The target is a bacterial DUF559 domain-containing protein.

Target sequence: MRYRRIRGTTPEIEAAARRLRANLTPAEATLWEALKGKQLDGFKFRCQHPVEQFILDFYCPSYKLVVEIDGEIHRDRQEYDQARTEKLETLGYRVIRFSNDEVIHNLGDVLERIRAQLRSP

Starting minibinder sequence: MNEEKIKEIEKKIEILYKLAQEAKNSPDDKKVPELLKKLEKYAVKDKKKLIKEFAKDQGDFDEDDEIDNLDDLIKLLDFKIDKLEEEIKKLQ

Modelled complex:
């Protein structure tokens, strides 16, 4: 007998998250190296975190903060990102997004903007 | 026949699922220690071993990290459920 997961994920999404976690993009790896191990003010982050039908790039459980790195801009990607953000916010998550370029070339600013979210009530 | 083993595993899955529902319905992370005690009492013989296996599976979780929030607890419970479901498939 198979029970439905409380987070609403499927085995397929869980497996996909493991594959993504094993194969981070350069921008994802850059940001993860700065977030892992509670390096940002002692806050724990998870990467490629599955919830419902979504896989979140980075997630801080203490603040329900989702950090996403947007890939190349395509029309379908923009509509998908908007619908995704709306659903996550309905579930109580806060979402902040960065471009690959920001992460690769302006990591310090990215980290300060994340830190600002963690200080915000 | 493996039917008796499968039924025993299904009973453990039911316990884990109920713990995950309790975790989801909890108001804050203060319930995590209580729920971990229930996990070790009713469903898993060695909590530390389970957490070690979970950490290796996740890749973003240190085995020395504590399960200290409801989201990580639920993920741990889902991980164990997945492993038990794999065992059932092997017995079929």
């Amino acid at each position: 007998m198979r029970y439905r997961r409380i987070r609403g994920t499927t085995p397929e999404i869980e497996a996909a998250a493991r594959r993504l976690r094993a194969n981070l993009t350069p921008a994802e790896a850059t940001l993860w190296e700065a977030l892992k191990g509670k390096q940002l003010d002692g806050f724990k982050f998870r990467c490629q975190h599955p919830v419902e039908q979504f896989i979140l790039d980075f997630y801080c459980p203490s603040y329900k903060l989702v950090v996403e790195i947007d890939g190349e801009i395509h029309r379908d990607r923009q509509e998908y990102d908007q619908a995704r953000t709306e659903k996550l916010e309905t579930l109580g998550y806060r979402v902040i997004r960065f471009s690959n370029d920001e992460v690769i070339h302006n990591l310090g600013d990215v980290l300060e903007r994340i830190r600002a979210q963690l200080r915000s009530p | 026949m493996n039917e008796e083993k499968i039924k025993e595993i299904e009973k453990k899955i039911e316990i884990l699922y109920k713990l995950a529902q309790e975790a989801k319905n909890s108001p804050d992370d203060k319930k995590v220690p209580e729920l971990l005690k229930k996990l070790e009492k009713y469903a898993v013989k060695d909590k530390k071993k389970l957490i070690k296996e979970f950490a290796k599976d996740q890749g973003d979780f240190d085995e020395d990290d504590e399960i200290d929030n409801l989201d990580d607890l639920i993920k741990l419970l889902d991980f164990k459920i997945d492993k038990l479901e794999e065992e059932i498939k092997k017995l079929q």

Every structure here, and every gain, loss or tie, is a computational estimate rather than a measurement.

## Design 1: position 78

What does D78→E do in the binder's fourth helix?

Result: Predicted affinity is higher, and this design becomes the parent. D78 already forms a salt bridge with target R7. E78 keeps it, adds one to R5 and hydrogen-bonds to the backbone of I6 and R7. The extra methylene probably helps the carboxylate reach this basic loop, although target E14 remains nearby.

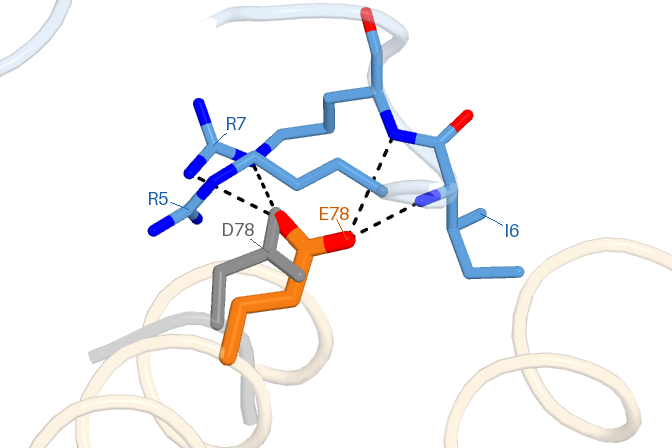
D78→E beside target R5, I6 and R7, with the old side chain gray, the new one orange and the target's residues blue. These views use one predicted model apiece and draw its polar contacts as dashes; only those that persist from model to model count as bonds in the text.

## Design 2: positions 62 and 78

What happens when the binder combines D62→E in a loop with E78→N?

Result: The pair underperforms in silico, so the parent stays. E62 sits more closely against target G37 than D62 does. N78 retains a hydrogen bond to the target's I6 backbone but cannot form salt bridges with R5 and R7. That lost charge is a plausible cause, though the two substitutions are not separated here.

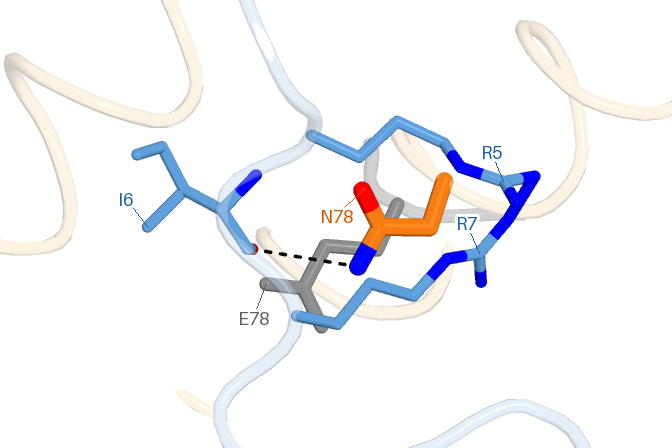
E78→N with target R5, I6 and R7.

## Design 3: position 62

Does removing a binder loop charge with D62→N matter?

Result: The calculation finds little difference, and the parent is kept. D62 only grazes target G37, and N62 has no lasting contact, so this acid seems to contribute little.

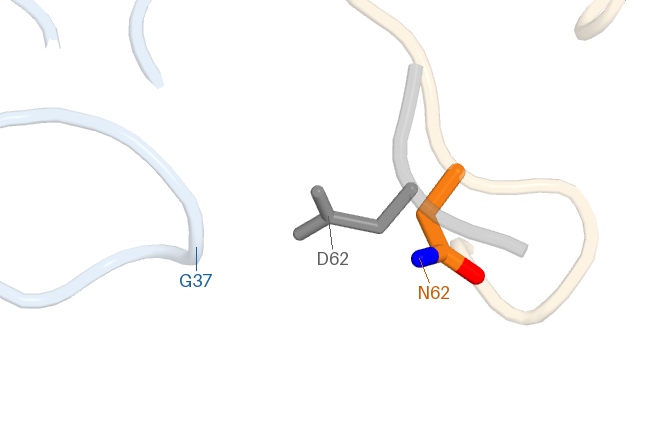
D62→N near target G37.

## Design 4: positions 57 and 85

How does the binder respond to D57→E in helix 3 and E85→Y in helix 4?

Result: The design ties with the parent by the score and is set aside. E57 loses the salt bridge that D57 makes with target R18. Y85 turns a faint contact with the target's N-terminus into packing against R2 and hydrogen bonds to the backbone of M1 and Y3. These effects may cancel, or both may be small.

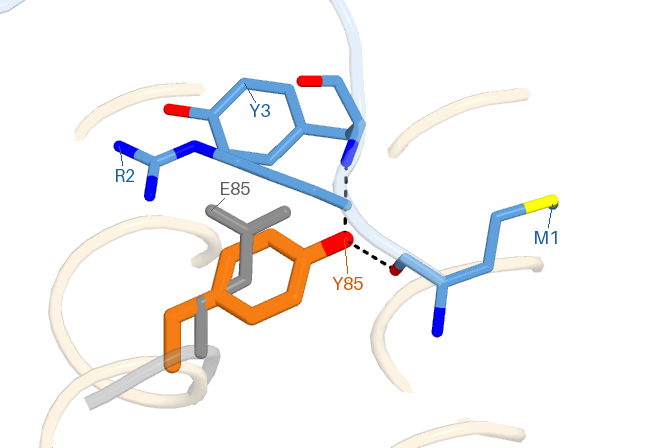
E85→Y with target M1, R2 and Y3.

## Design 5: positions 71 and 78

What comes of pairing D71→M with E78→D in the binder's helix 4?

Result: The calculation disfavors the pair, and neither is kept. D71 lies against target Y59 and hydrogen-bonds to it, whereas M71 merely brushes H49. D78 keeps the R7 salt bridge but loses the R5 bridge and the backbone hydrogen bonds. Undoing design 1 probably explains some of the drop, leaving the cost of M71 uncertain.

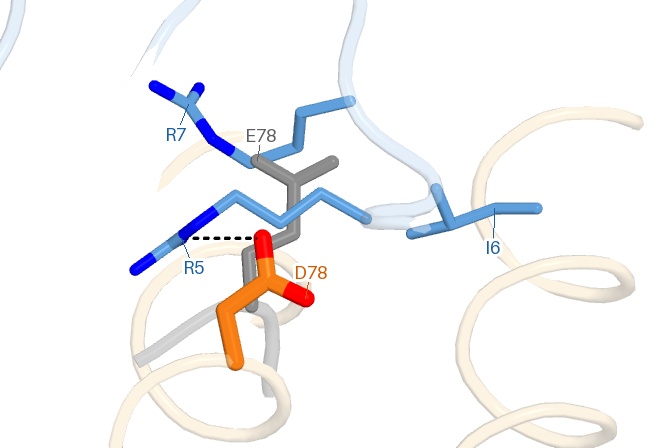
E78→D with target R5, I6 and R7.

## Design 6: positions 24 and 72

What is the effect of K24→P in the binder's helix 1 together with D72→S in helix 4?

Result: Predicted affinity is far lower, and the parent stands. Before the change, K24 rests against target I6, and D72 forms salt bridges with K44 and R46. Afterward, the binder cannot be placed reliably, so there are no new contacts to read. Proline may disturb the helix and serine removes a complementary charge; either could be responsible.

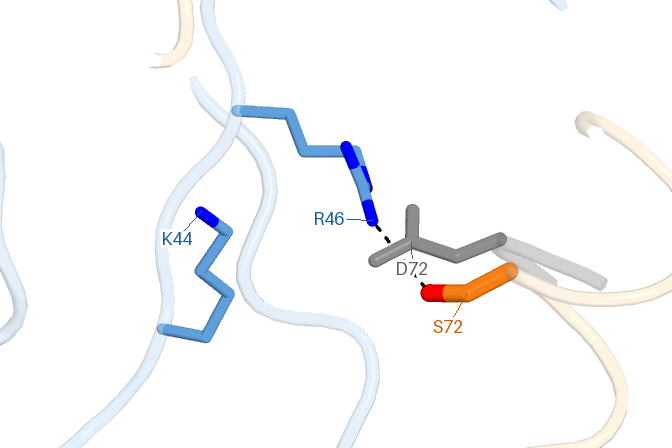
D72→S with target K44 and R46.

## Design 7: positions 65 and 75

How do the binder's loop substitution D65→E and helix 4 substitution K75→M fare together?

Result: This design is far superior by the score and becomes the parent. K75 hydrogen-bonds to target H49 but holds a positive charge near R21. M75 gives up that bond, keeps the packing with R7 and H49, and extends it to P50. A neutral, flexible side chain plausibly suits this pocket by filling it without repelling the arginines.

E65 keeps the salt bridge to target K44 and loses the one to R46, which pairs with binder D60 again. Neither substitution is tested alone, so the credit belongs to the pair.

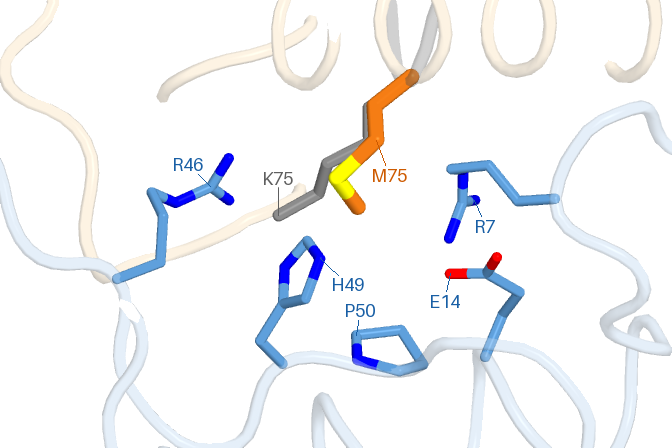
K75→M among target R7, E14, R46, H49 and P50.

## Design 8: position 59

What does G59→D do in the loop after the binder's helix 3?

Result: It underperforms the parent in silico and is dropped. G59 has no persistent target contact. D59 touches target R21 without forming a salt bridge, while binder Q58 loses its backbone hydrogen bond to R21, F61 loses contact with R46, and M75 with P50. Glycine may permit a loop shape that positions these residues.

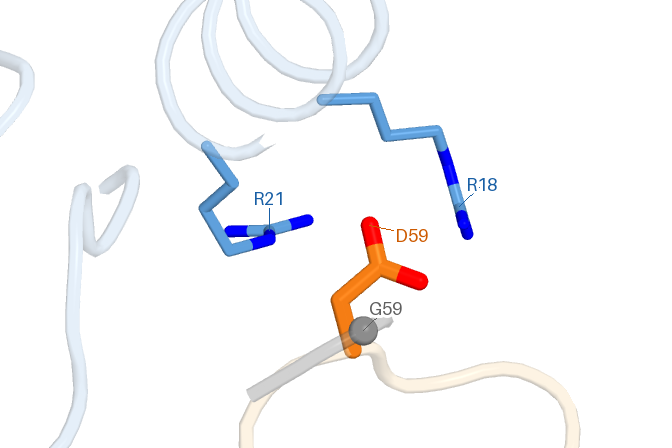
G59→D near target R18 and R21.

## Design 9: positions 55 and 62

What follows from A55→K in the binder's helix 3 combined with D62→E in the loop?

Result: The calculation favors this design, making it the new parent. Neither alanine nor lysine at 55 engages the target consistently. E62 lightly touches target K36 and G37, where D62 has no stable contact in the previous parent, and binder D72 loses its salt bridge to K44. These contacts do not explain the gain.

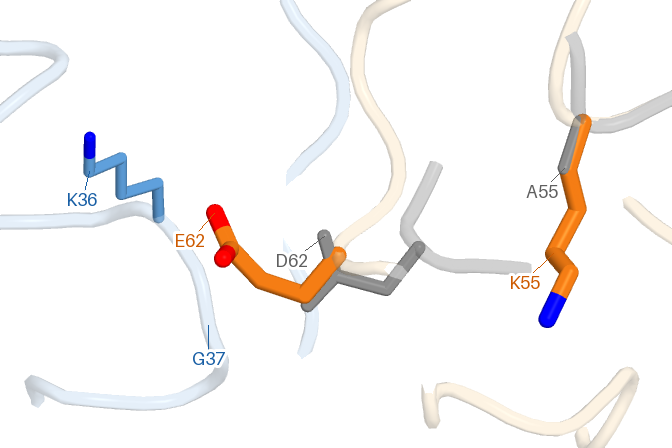
D62→E and A55→K, with target K36 and G37.

## Design 10: positions 58 and 60

How does the binder handle Q58→W at the end of helix 3 and D60→N in the adjoining loop?

Result: The design is far inferior by the score, so both are discarded. W58 packs against target R21 and P50 but loses the hydrogen bond from Q58 to R46. N60 stays against R21, W32 and C47, yet lacks the aspartate's salt bridge to R46 and hydrogen bond to the C47 backbone. The added packing apparently cannot offset these polar losses.

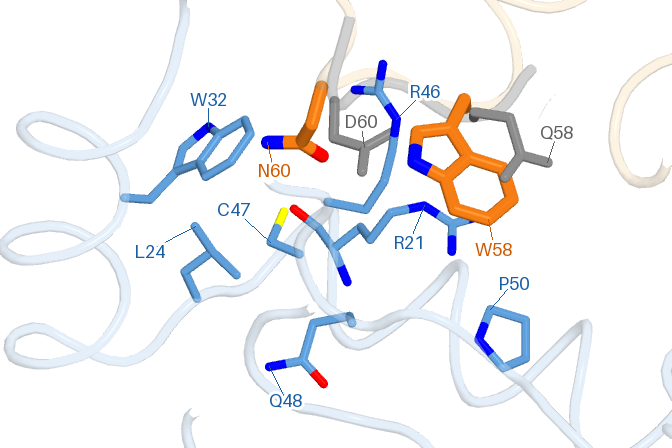
D60→N and Q58→W, with target residues including R21, W32, R46, C47 and P50.

## Design 11: position 78

What does binder E78→N do on its own?

Result: Predicted affinity falls, and E78 stays. N78 still touches target R5, but the salt bridges to R5 and R7 and the hydrogen bond to the I6 backbone disappear. Together with the aspartate comparison, this suggests that the position benefits from both negative charge and reach.

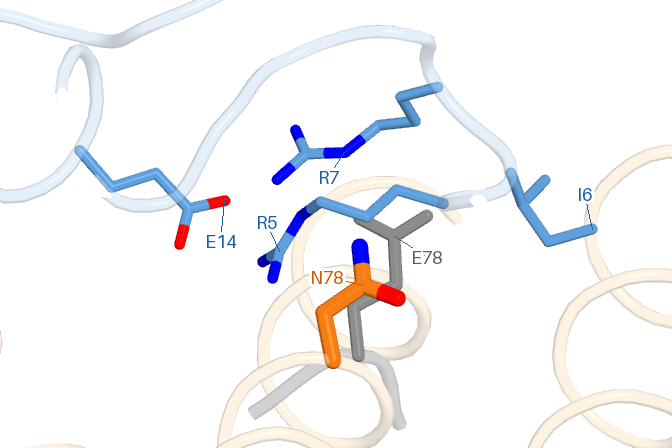
E78→N with target R5, I6, R7 and E14.

## Design 12: positions 58 and 82

What happens with Q58→E in the binder's helix 3 and D82→Y in helix 4?

Result: The calculation strongly disfavors the combination, and the parent is retained. E58 gains salt bridges with target R21 and R46. Y82 gives up the R5 salt bridge for glancing contact with R5 and P11. That loss may dominate, or E58 may crowd too much negative charge beside binder D57 and D60. New salt bridges evidently do not guarantee a predicted gain.

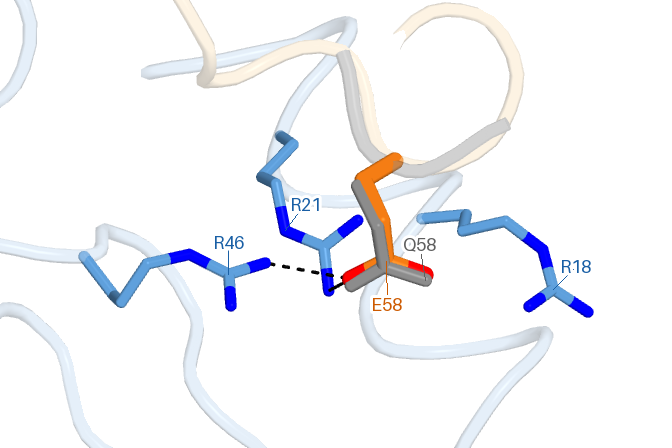
Q58→E with target R18, R21 and R46.

## Design 13: position 19

Does L19→M in the binder's helix 1 make a difference?

Result: Predicted affinity is essentially unchanged, so L19 remains. Neither side chain makes sustained contact with the target, consistent with a conservative swap away from the interface.

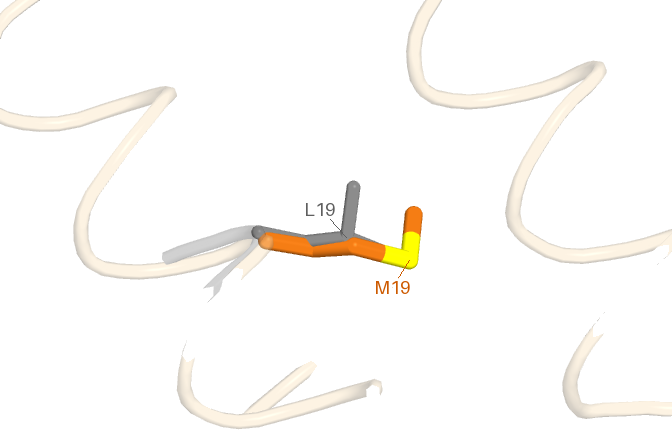
L19→M, with no target residue close enough to be drawn.

## Design 14: position 60

How does a hydrophobic side chain fare in the binder's loop, with D60→L?

Result: It underperforms by a wide margin in silico and is not adopted. L60 contacts target R21, W32 and C47 but cannot make the aspartate's salt bridge to R46 or hydrogen bond to the C47 backbone. Binder Q58 also loses its bond to R46. Despite the nearby tryptophan, the site appears to need more than nonpolar packing.

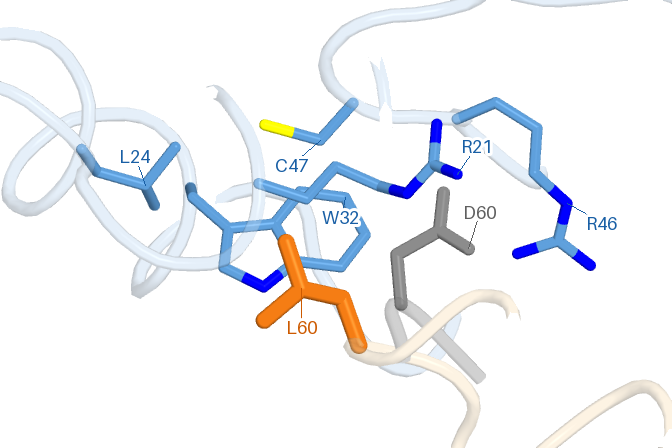
D60→L among target R21, L24, W32, R46 and C47.

## Design 15: position 60

And what about a polar ring in the binder, with D60→H?

Result: Predicted affinity is much lower, and D60 is kept. Histidine touches target R21, W32 and C47 but loses the same salt bridge and hydrogen bond as leucine and asparagine. In all three variants, binder E65 pairs with R46 without rescuing the design. The likely requirement is a carboxylate at this particular spot.

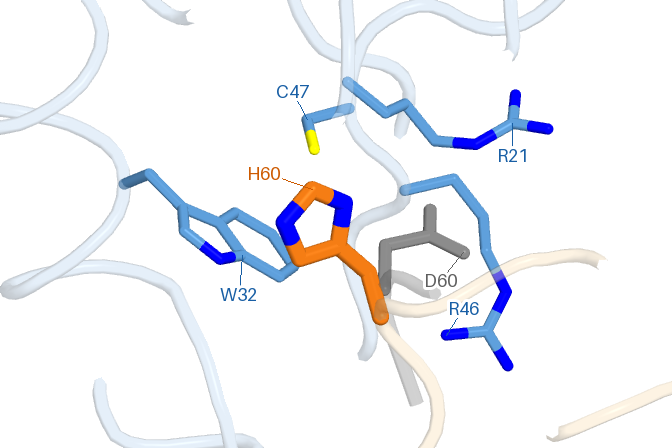
D60→H among target R21, W32, R46 and C47.

## Design 16: position 14

What does E14→Y do in the binder's helix 1?

Result: It is level with the parent by the score and is not carried forward. Y14 lies against target Y3, which the glutamate only skims, but binder Y17 loses contact with target I6. The aromatic contact seems to bring no net benefit.

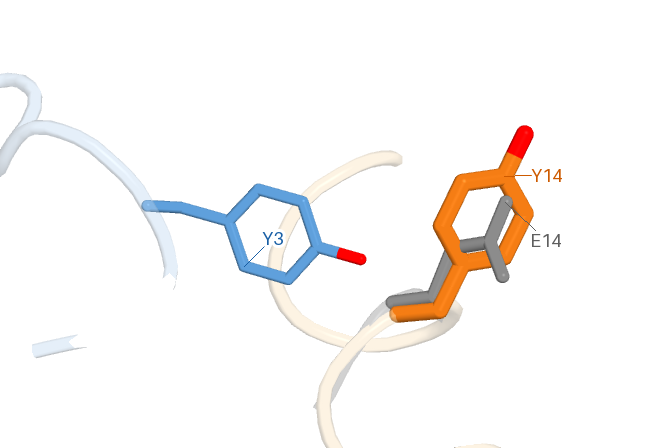
Binder E14→Y beside target Y3.

## The final design

Design 9 is the best overall, with far higher predicted affinity than the start and a confidently modelled interface. It carries A55→K, D62→E, D65→E, K75→M and D78→E.

Final sequence: MNEEKIKEIEKKIEILYKLAQEAKNSPDDKKVPELLKKLEKYAVKDKKKLIKEFKKDQGDFEEDEEIDNLDDLIMLLEFKIDKLEEEIKKLQ

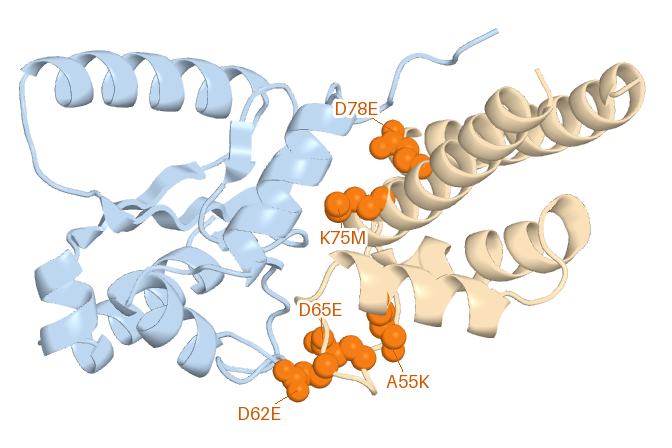
The final complex, with the target pale blue, the binder pale orange and the side chains that differ from the start as orange spheres.

The predictions favor well-placed acids against this basic target surface. The clearest cases are binder D60, which engages target R46 and the C47 backbone, and E78, which reaches R5 and R7. Uncharged replacements at either position, or the shorter aspartate at 78, are best avoided.

Binder position 75 appears to suit a neutral, hydrophobic side chain against target R7, H49 and P50, although methionine's gain comes paired with E65. Glycine is favored over aspartate at 59. Binder Q58, D71, D72 and D82 make polar contacts with target R21, R46, Y59 and R5 and look worth keeping, as does K24 against I6, though each is changed only in combination. Binder I13, Y17, F61 and I74 supply further packing but are untested.

The calculations show no net reward for the tyrosines added near the target's N-terminus, and they disfavor the designs with extra acids at 58 or 59. What they favor is a carboxylate with the right position and reach, rather than more negative charge in general.